Fitting an antibody to a helix of Cas2

How does a binder grip a helix that mixes opposite charges with exposed hydrophobic side chains? Lysines and a glutamate need suitable partners, while nearby tryptophan and leucine offer nonpolar surface to cover. That is the problem posed by this site on the CRISPR-associated endoribonuclease Cas2. Nothing here has been made or assayed; all structures and binding effects are computed.

Target: MSSKKWYLLSYDIRDPKRLRRAAKAILGRGERVQYSVFRCRLTKVQLEKLLWEMGKFLQEEDSLMVIGLCGSCVRRIEQIGEHVEWPEIEDTFDII

Starting antibody Fv: VH: QVQLVQSGAEVKKPGASVKVSCKASGYNFKLSFIHWVRQAPGQGLEYMGWIFPNNGQTNYAQKFQGRVTMTRDTSISTVYMEVRRLRSDDTAVYYCATTVGDNSVWGQGTLVTVSS VL: DIVMTQSPSSLSASVGDRVTITCRASQNIDNELHWYQHEPGKAPKLLIYAEPPRQGGVTSRFSGSGSGTDFTLTISTLQPEDFATYYCLQVFDDPETFGGGTKVDIK

Here is the predicted structure of the unmutated complex.
């Protein structure tokens, strides 16, 4: 396995201050794909660091979901409407 | 301040089991991996595995697969590491550790002595 | 498991010396490697944290370099408090694995 994996992060945070702080922390390491849904390309060490940073302010009533994605899982993601394209696996014989 | 406090030293006979506790404070217990590392007398550091306290997911080094079980109790911010079917070469100081920013915090270590 | 081969297993040096310690991984681990200092009777101490971009350790005397399979810890000016055993730890793939360690003795 590569050290980096795609992670899908989704939160349910009702406090506006904590919500903005969560978005800022995740955006430092990834990209927003919906209002409360983000994608990150991280190693385990980087995921550990992100979760530690978020743990400084998340409260018991807050929810954070973290999903590790395999390559085939990413290919099966369906997005409808305005969205950011997922990077494809680069072919080793690109014509240039 | 992040702190990990481990249970006290243990003396066990071969074939017995030992369960070491690691109580965390000063951070969000559920969102940080807890790693276990041991050092036998005169030997180097040996990585044992990790537990993610939020869901209890674990990963064990191959050497320990089948003999080690890591669990947690989120109500008291505590993880446990149990080694079964102890042998004399399991005599070691056992450490728990967690990541803090760009650094790590370690428990004080728990000496487990296995002797007849 | 990824095998980390650390060398030398021990060395002796004088205060003020430049010391280098190497780790070789059995496969490419990109730059996902920590360096620890360990004194008997104490918990290990993290010196070099693995994360791109790489930064030096706790003090300017310690630096880590390398990527792929070959890594080096350098102590630029050895001090009396650097008497310890040093370990690399790969954090690229589970399970994480330590090198065999390098004991640094002060002459």
């Amino acid at each position: 396995m590569s050290s980096k994996k795609w992670y899908l992060l989704s939160y349910d945070i009702r406090d506006p201050k904590r919500l903005r702080r969560a978005a800022k922390a995740i955006l430092g390491r990834g990209e927003r794909v919906q209002y409360s849904v983000f994608r990150c390309r991280l190693t385990k060490v980087q995921l550990e660091k992100l979760l530690w940073e978020m743990g400084k302010f998340l409260q018991e009533e807050d929810s954070l979901m973290v999903i590790g994605l395999c390559g085939s899982c990413v290919r099966r993601i369906e997005q409808i409407g305005e969205h950011v394209e997922w990077p494809e696996i680069e072919d080793t014989f690109d014509i240039i | 301040q992040v702190q990990l406090v481990q249970s006290g030293a243990e003396v066990k006979k071969p074939g017995a089991s030992v369960k070491v506790s690691c109580k965390a404070s000063g951070y969000n217990f559920k969102l940080s991996f807890i790693h276990w590392v041991r050092q036998a007398p005169g030997q180097g550091l040996e990585y044992m595995g990790w537990i993610f306290p939020n869901n209890g997911q674990t990963n064990y080094a191959q050497k320990f697969q089948g003999r080690v079980t890591m669990t947690r109790d989120t109500s008291i911010s505590t993880v446990y590491m149990e080694v079964r079917r102890l042998r004399s070469d399991d005599t070691a100081v056992y450490y728990c550790a967690t990541t803090v920013g760009d650094n790590s915090v370690w428990g004080q270590g728990t000496l487990v002595t296995v002797s007849s | 498991d990824i095998v980390m081969t650390q060398s030398p297993s021990s060395l002796s040096a004088s205060v003020g010396d430049r010391v280098t310690i190497t780790c070789r991984a059995s496969q490419n681990i990109d730059n996902e490697l920590h360096w620890y200092q360990h004194e008997p009777g104490k918990a290990p101490k993290l010196l070099i944290y693995a994360e791109p971009p790489r930064q030096g350790g706790v003090t300017s005397r310690f630096s880590g370099s390398g990527s792929g399979t070959d890594f080096t810890l350098t102590i630029s000016t050895l001090q009396p408090e650097d008497f310890a055993t040093y370990y690399c730890l790969q954090v690229f793939d589970d399970p994480e694995t330590f090198g065999g360690g390098t004991k640094v003795d002060i002459k």

Numbering is sequential along each chain. Initially, heavy-chain H35 and T99 hydrogen-bond to target E48, V100 rests on target W52, and F52 on target L51. Acidic binder residues pair with target K44 and K49. Each step is compared with the parent, the best design so far.

1. Q: If the binder carried heavy-chain N103D + light-chain E96Q, would its predicted binding get stronger? A: Yes, and this becomes the parent. Light-chain E96 pairs with target K44 but sits near the like-charged E48; Q96 has no steady contact, nor does either residue at heavy-chain 103. Light-chain D94 also loses its K44 salt bridge, while heavy-chain F33 and W50 settle against that lysine. Relief of repulsion may help, but the substitutions are not separated.

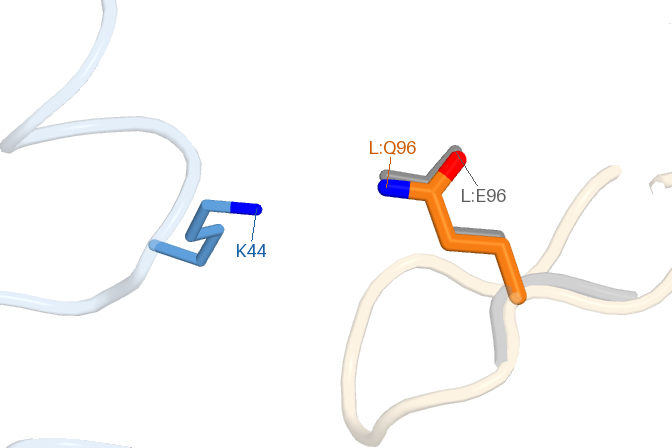
Light-chain E96Q beside target K44, with the old side chain gray, the new one orange and the target blue. The close-ups each come from a single predicted structure, whose polar contacts are dashed; the discussion ignores those that don't recur across predictions.

2. Q: What does light-chain D30N + F92Y do to predicted affinity? A: Nothing meaningful; the parent stays. Position 30 only grazes the target's N-terminus either way. Y92 keeps the ring's contact with target S3 but loses S2, so this edge seems tolerant of conservative changes.

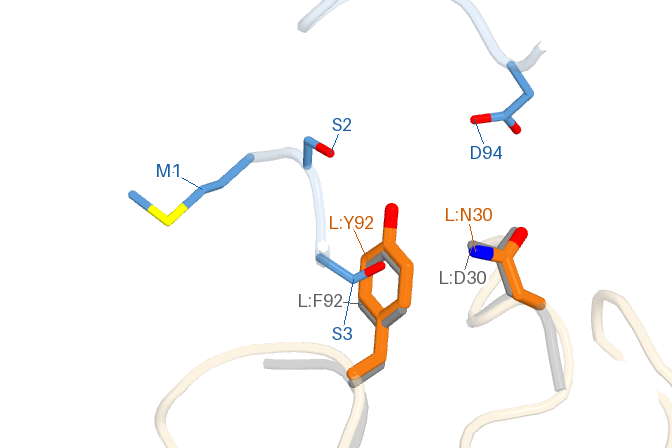
Light-chain D30N + F92Y near target M1, S2 and S3.

3. Q: Light-chain D94Y: keep or toss? A: Toss; predicted binding worsens sharply. D94 only brushes target K44, and the tyrosine variant has no reliable docked pose. A bulky, neutral ring may not suit this parent, but the contacts cannot say why.

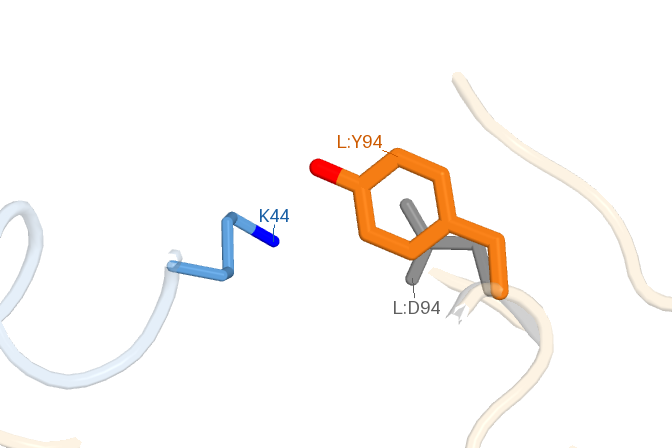
Light-chain D94Y near target K44, with the variant overlaid on the parent's pose.

4. Q: Should heavy-chain G101N go into affinity maturation? A: No; it is predicted to undermine binding severely. G101 lies at the margin of target K49 and W52, and with asparagine the complex cannot be placed confidently. The CDR-H3 loop may need glycine's small size or backbone freedom.

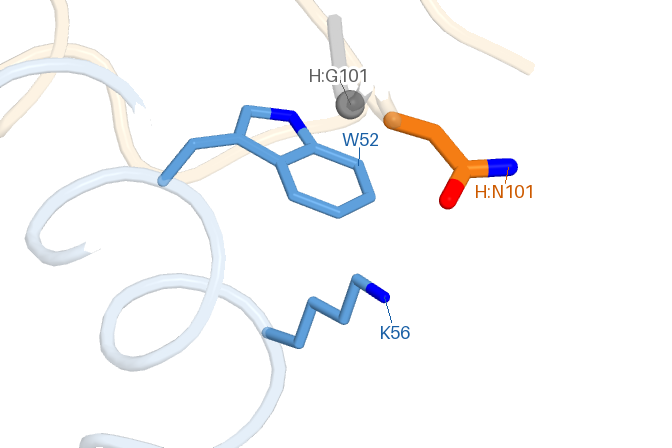
Heavy-chain G101N with target W52 and K56.

5. Q: Is it true that heavy-chain F33Y + light-chain A50K would leave predicted binding unaffected? A: No, it drops steeply. In the parent, F33 lies against target K44 and E48, and A50 skims target V45. The variant yields no trustworthy pose. A long cation may be unwelcome beside this lysine-bearing helix, though either substitution could be responsible.

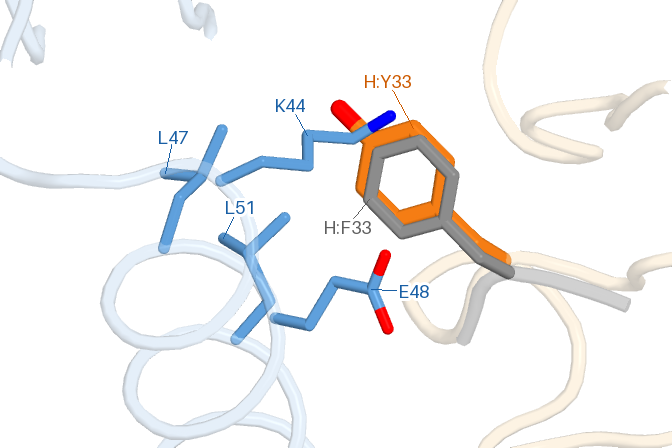
Heavy-chain F33Y among target K44, L47, E48 and L51.

6. Q: Should I prioritize heavy-chain F33Y + light-chain E51G? A: No; predicted binding falls. Y33 covers target K44 and E48 as phenylalanine does. G51 gives up glutamate's faint contact with target V45 and Q46, and light-chain E32 loses its hydrogen bond to target S3. Glycine may loosen CDR-L2, but the hydroxyl is not cleared of blame.

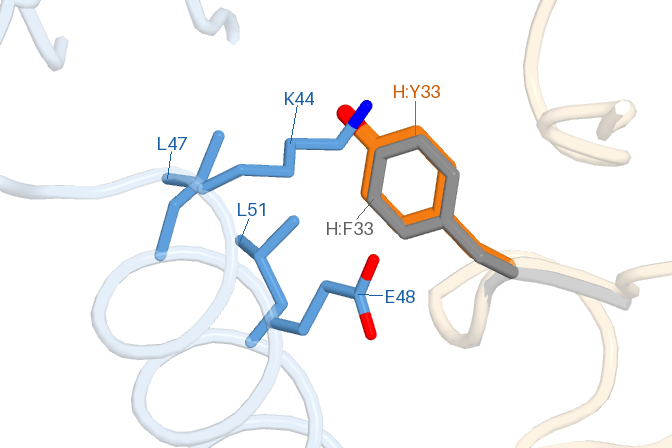
Heavy-chain F33Y beside target K44, L47, E48 and L51.

7. Q: Would heavy-chain V100I strengthen binding in the model? A: No, it stays about the same, as does the parent. Both beta-branched side chains rest on target W52. Heavy-chain T99 loses its hydrogen bond to target E48, perhaps offsetting any benefit from the extra carbon.

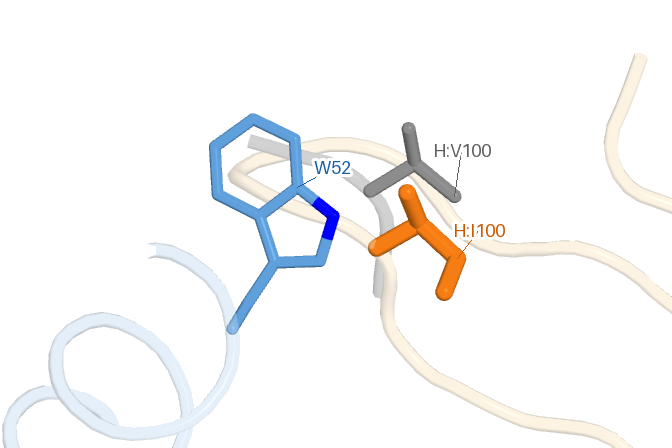
Heavy-chain V100I next to target W52.

8. Q: What does light-chain N28Y do to computed affinity? A: It holds steady, so the parent stands. The ring turns a glancing contact with target M1 into real packing. Chain ends are often mobile, which may be why covering this one earns nothing.

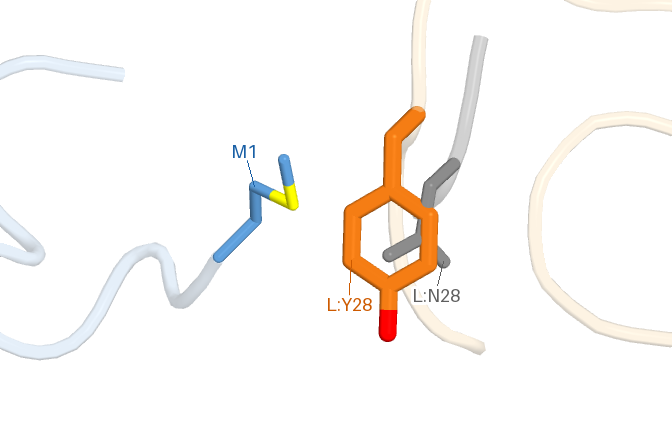
Light-chain N28Y next to target M1.

9. Q: Heavy-chain D102R: keep or toss? A: Either; predicted binding is essentially unchanged, and the parent remains. A salt bridge to target K49 gives way to two neighboring positive charges, and hydrogen bonds to target E48 and S3 vanish elsewhere. The contacts do not explain this tolerance, which suggests that the bridge contributes little.

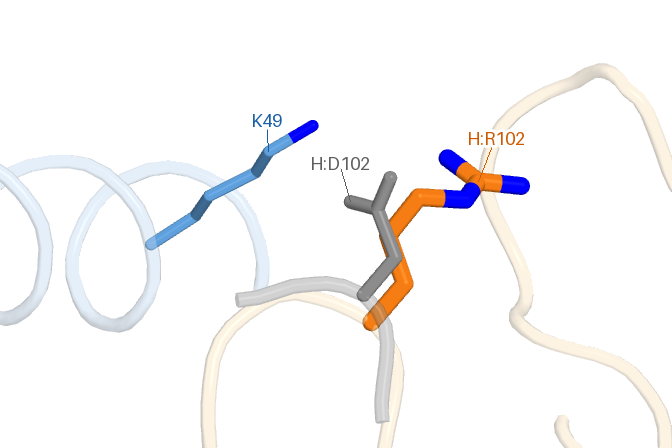
Heavy-chain D102R beside target K49.

10. Q: Should light-chain V91L + F92P go into affinity maturation? A: No; the pair is predicted to weaken binding. L91 still meets target V45, while P92 retains target S3 but not S2. Heavy-chain W50 leaves target K44, and light-chain E32 loses its bond to S3. Proline may distort CDR-L3, although leucine's bulk could also matter.

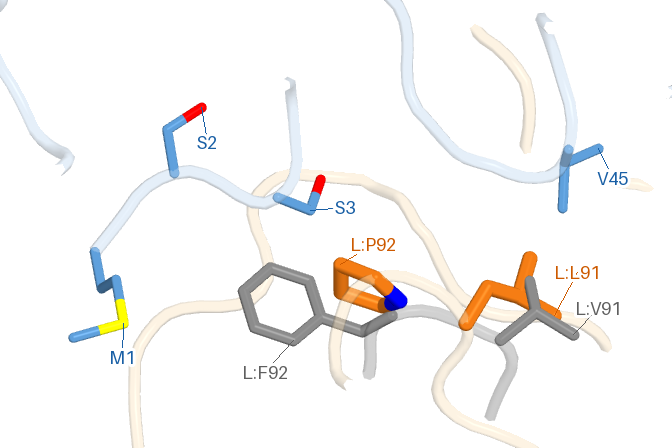
Light-chain V91L + F92P with target M1, S2, S3 and V45.

11. Q: Is it true that heavy-chain F52Q + D102S would leave modelled binding unaffected? A: No, it drops. Q52 hardly reaches target L51, which phenylalanine covers, and S102 trades the salt bridge with target K49 for a hydrogen bond. Since position 102 tolerates even arginine, lost hydrophobic packing is the likelier cause.

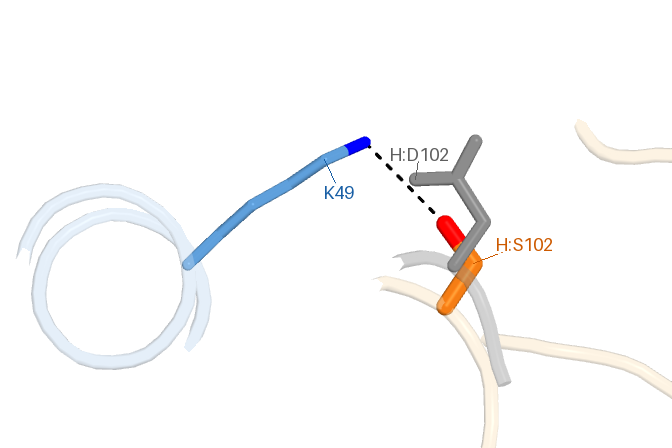
Heavy-chain D102S beside target K49.

12. Q: Should I prioritize heavy-chain F52I + light-chain D94K? A: No; predicted binding falls a long way, and no dependable pose emerges. Isoleucine replaces the flat ring on target L51 with a smaller, branched group, and lysine brings positive charge near target K44. Either could plausibly hurt.

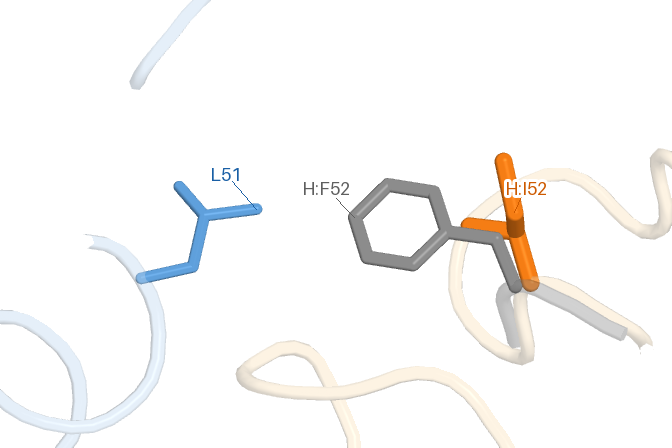
Heavy-chain F52I near target L51, with the variant overlaid on the parent's pose.

13. Q: If the binder carried light-chain N28S + V91N, would predicted binding get stronger? A: No, it weakens greatly, leaving the docking uncertain. N28 scarcely meets target M1, whereas V91 sits against target V45. A small amide may cover that valine poorly, though the pair does not isolate it.

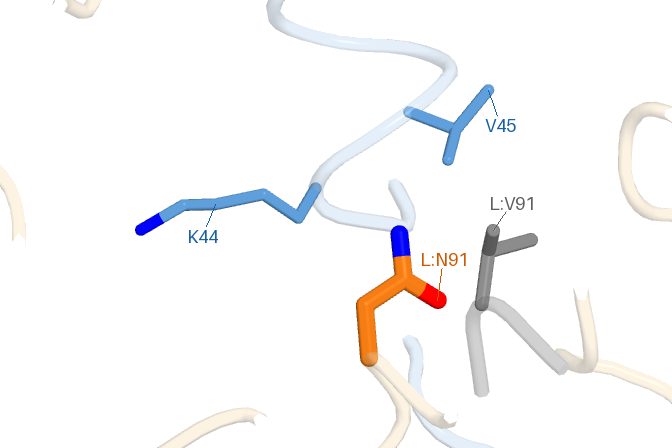
Light-chain V91N with target K44 and V45.

14. Q: What does heavy-chain V100L do to predicted affinity? A: It raises it, giving a new parent. Unlike valine, leucine makes no steady contact with target W52. Instead, heavy-chain V2 packs there, and heavy-chain N28 hydrogen-bonds to the backbone of target G55 and L58. The gain appears indirect: moving the branch point outward may let the binder reseat at the helix's end.

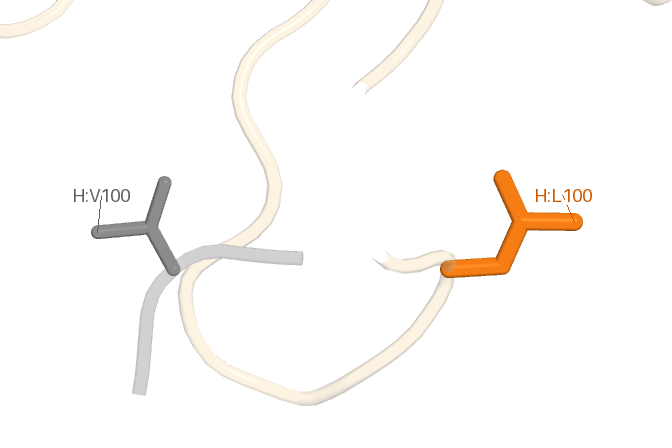
Heavy-chain V100L, with the old binder overlaid on the new pose and no target residue close enough to draw.

15. Q: Heavy-chain L100V + light-chain D93S: keep or toss? A: Toss; predicted binding worsens. Valine returns to target W52, heavy-chain N28 loses its bonds to the target backbone, and heavy-chain L31 leaves target G55. Light-chain position 93 has no steady contact either way, so the loss probably reflects undoing step 14.

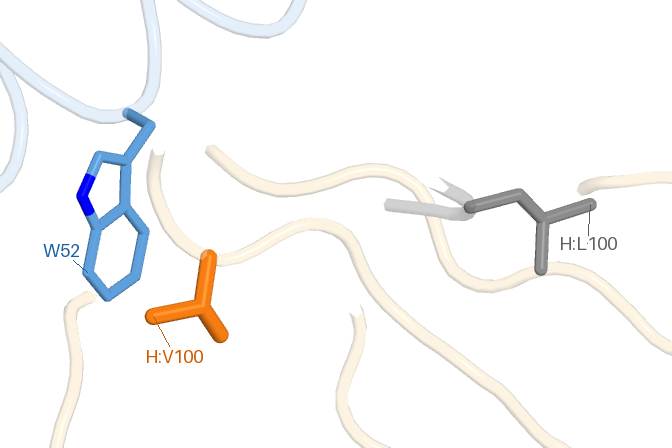
Heavy-chain L100V with target W52, the old binder overlaid on the new pose.

16. Q: Should light-chain R54H + V91H go into affinity maturation? A: Optional; predicted binding is about level, and the parent is retained. H54 sheds both a salt bridge to target E53 and a close approach to the like-charged target R29, changes that may cancel. H91 still packs against target V45, so some polarity seems acceptable there if packing survives.

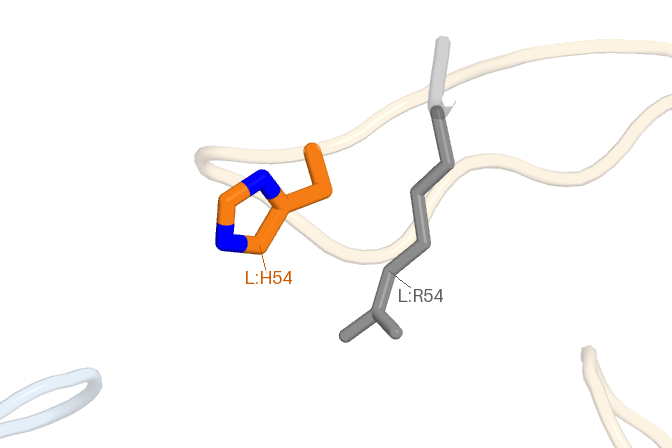
Light-chain R54H, with the old binder overlaid on the new pose and no target residue within drawing range.

17. Q: Is it true that heavy-chain F33Y + light-chain D94Y would leave predicted binding unaffected? A: No, it rises, and both are carried forward. Y94 exchanges a salt bridge to target K44 for packing on K44 and V45 and a hydrogen bond to target E48. Y33 stays on E48, while it and heavy-chain W50 leave K44, and light-chain V91 leaves V45. D94Y alone fares badly in step 3, so its fit may depend on Y33, L100 or both.

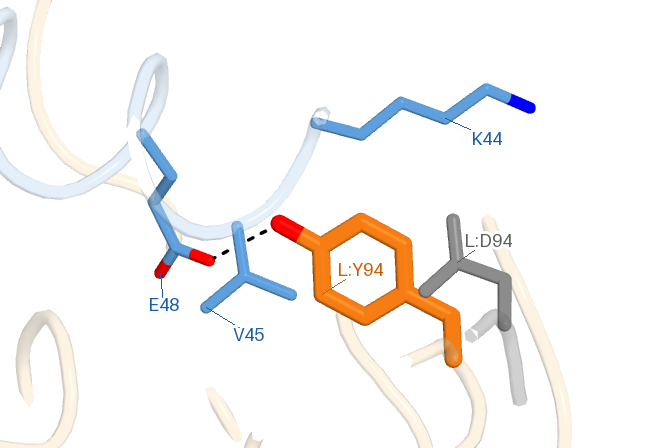
Light-chain D94Y with target K44, V45 and E48.

The best design comes from step 17 and is predicted to bind far better than the start, with a confidently modelled interface. It carries heavy-chain F33Y + V100L + N103D and light-chain D94Y + E96Q.

Final design: VH: QVQLVQSGAEVKKPGASVKVSCKASGYNFKLSYIHWVRQAPGQGLEYMGWIFPNNGQTNYAQKFQGRVTMTRDTSISTVYMEVRRLRSDDTAVYYCATTLGDDSVWGQGTLVTVSS VL: DIVMTQSPSSLSASVGDRVTITCRASQNIDNELHWYQHEPGKAPKLLIYAEPPRQGGVTSRFSGSGSGTDFTLTISTLQPEDFATYYCLQVFDYPQTFGGGTKVDIK

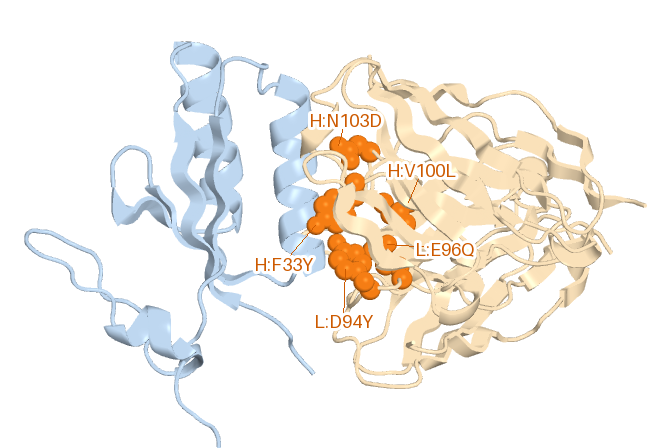
The final complex, with the target pale blue, the binder pale orange and side chains that differ from the start as orange spheres.

So what does this target want? The predictions favor neutral hydrogen-bond donors around target E48: heavy-chain H35 and T99, and light-chain Y94, whose ring also covers target K44 and V45. They favor aromatic rings at heavy-chain 33 and 52, against target E48 and L51. Target W52 is best surrounded, here by heavy-chain V2, Y27, S32, T98, T99 and D103, with leucine at 100 and glycine at 101. Heavy-chain N28 and L31 hold the helix's end, while acidic heavy-chain D103 and light-chain E51 pair with target K56 and K49.

The models argue against enlarging heavy-chain G101 and, less certainly because the changes come in pairs, against an acid near target E48, a lysine near K44 or V45, losing the heavy-chain F52 ring, or putting asparagine at light-chain 91 or proline at 92. Extra packing on the target's N-terminus brings no predicted gain, and a substitution rejected on one parent can deserve another look in a new combination.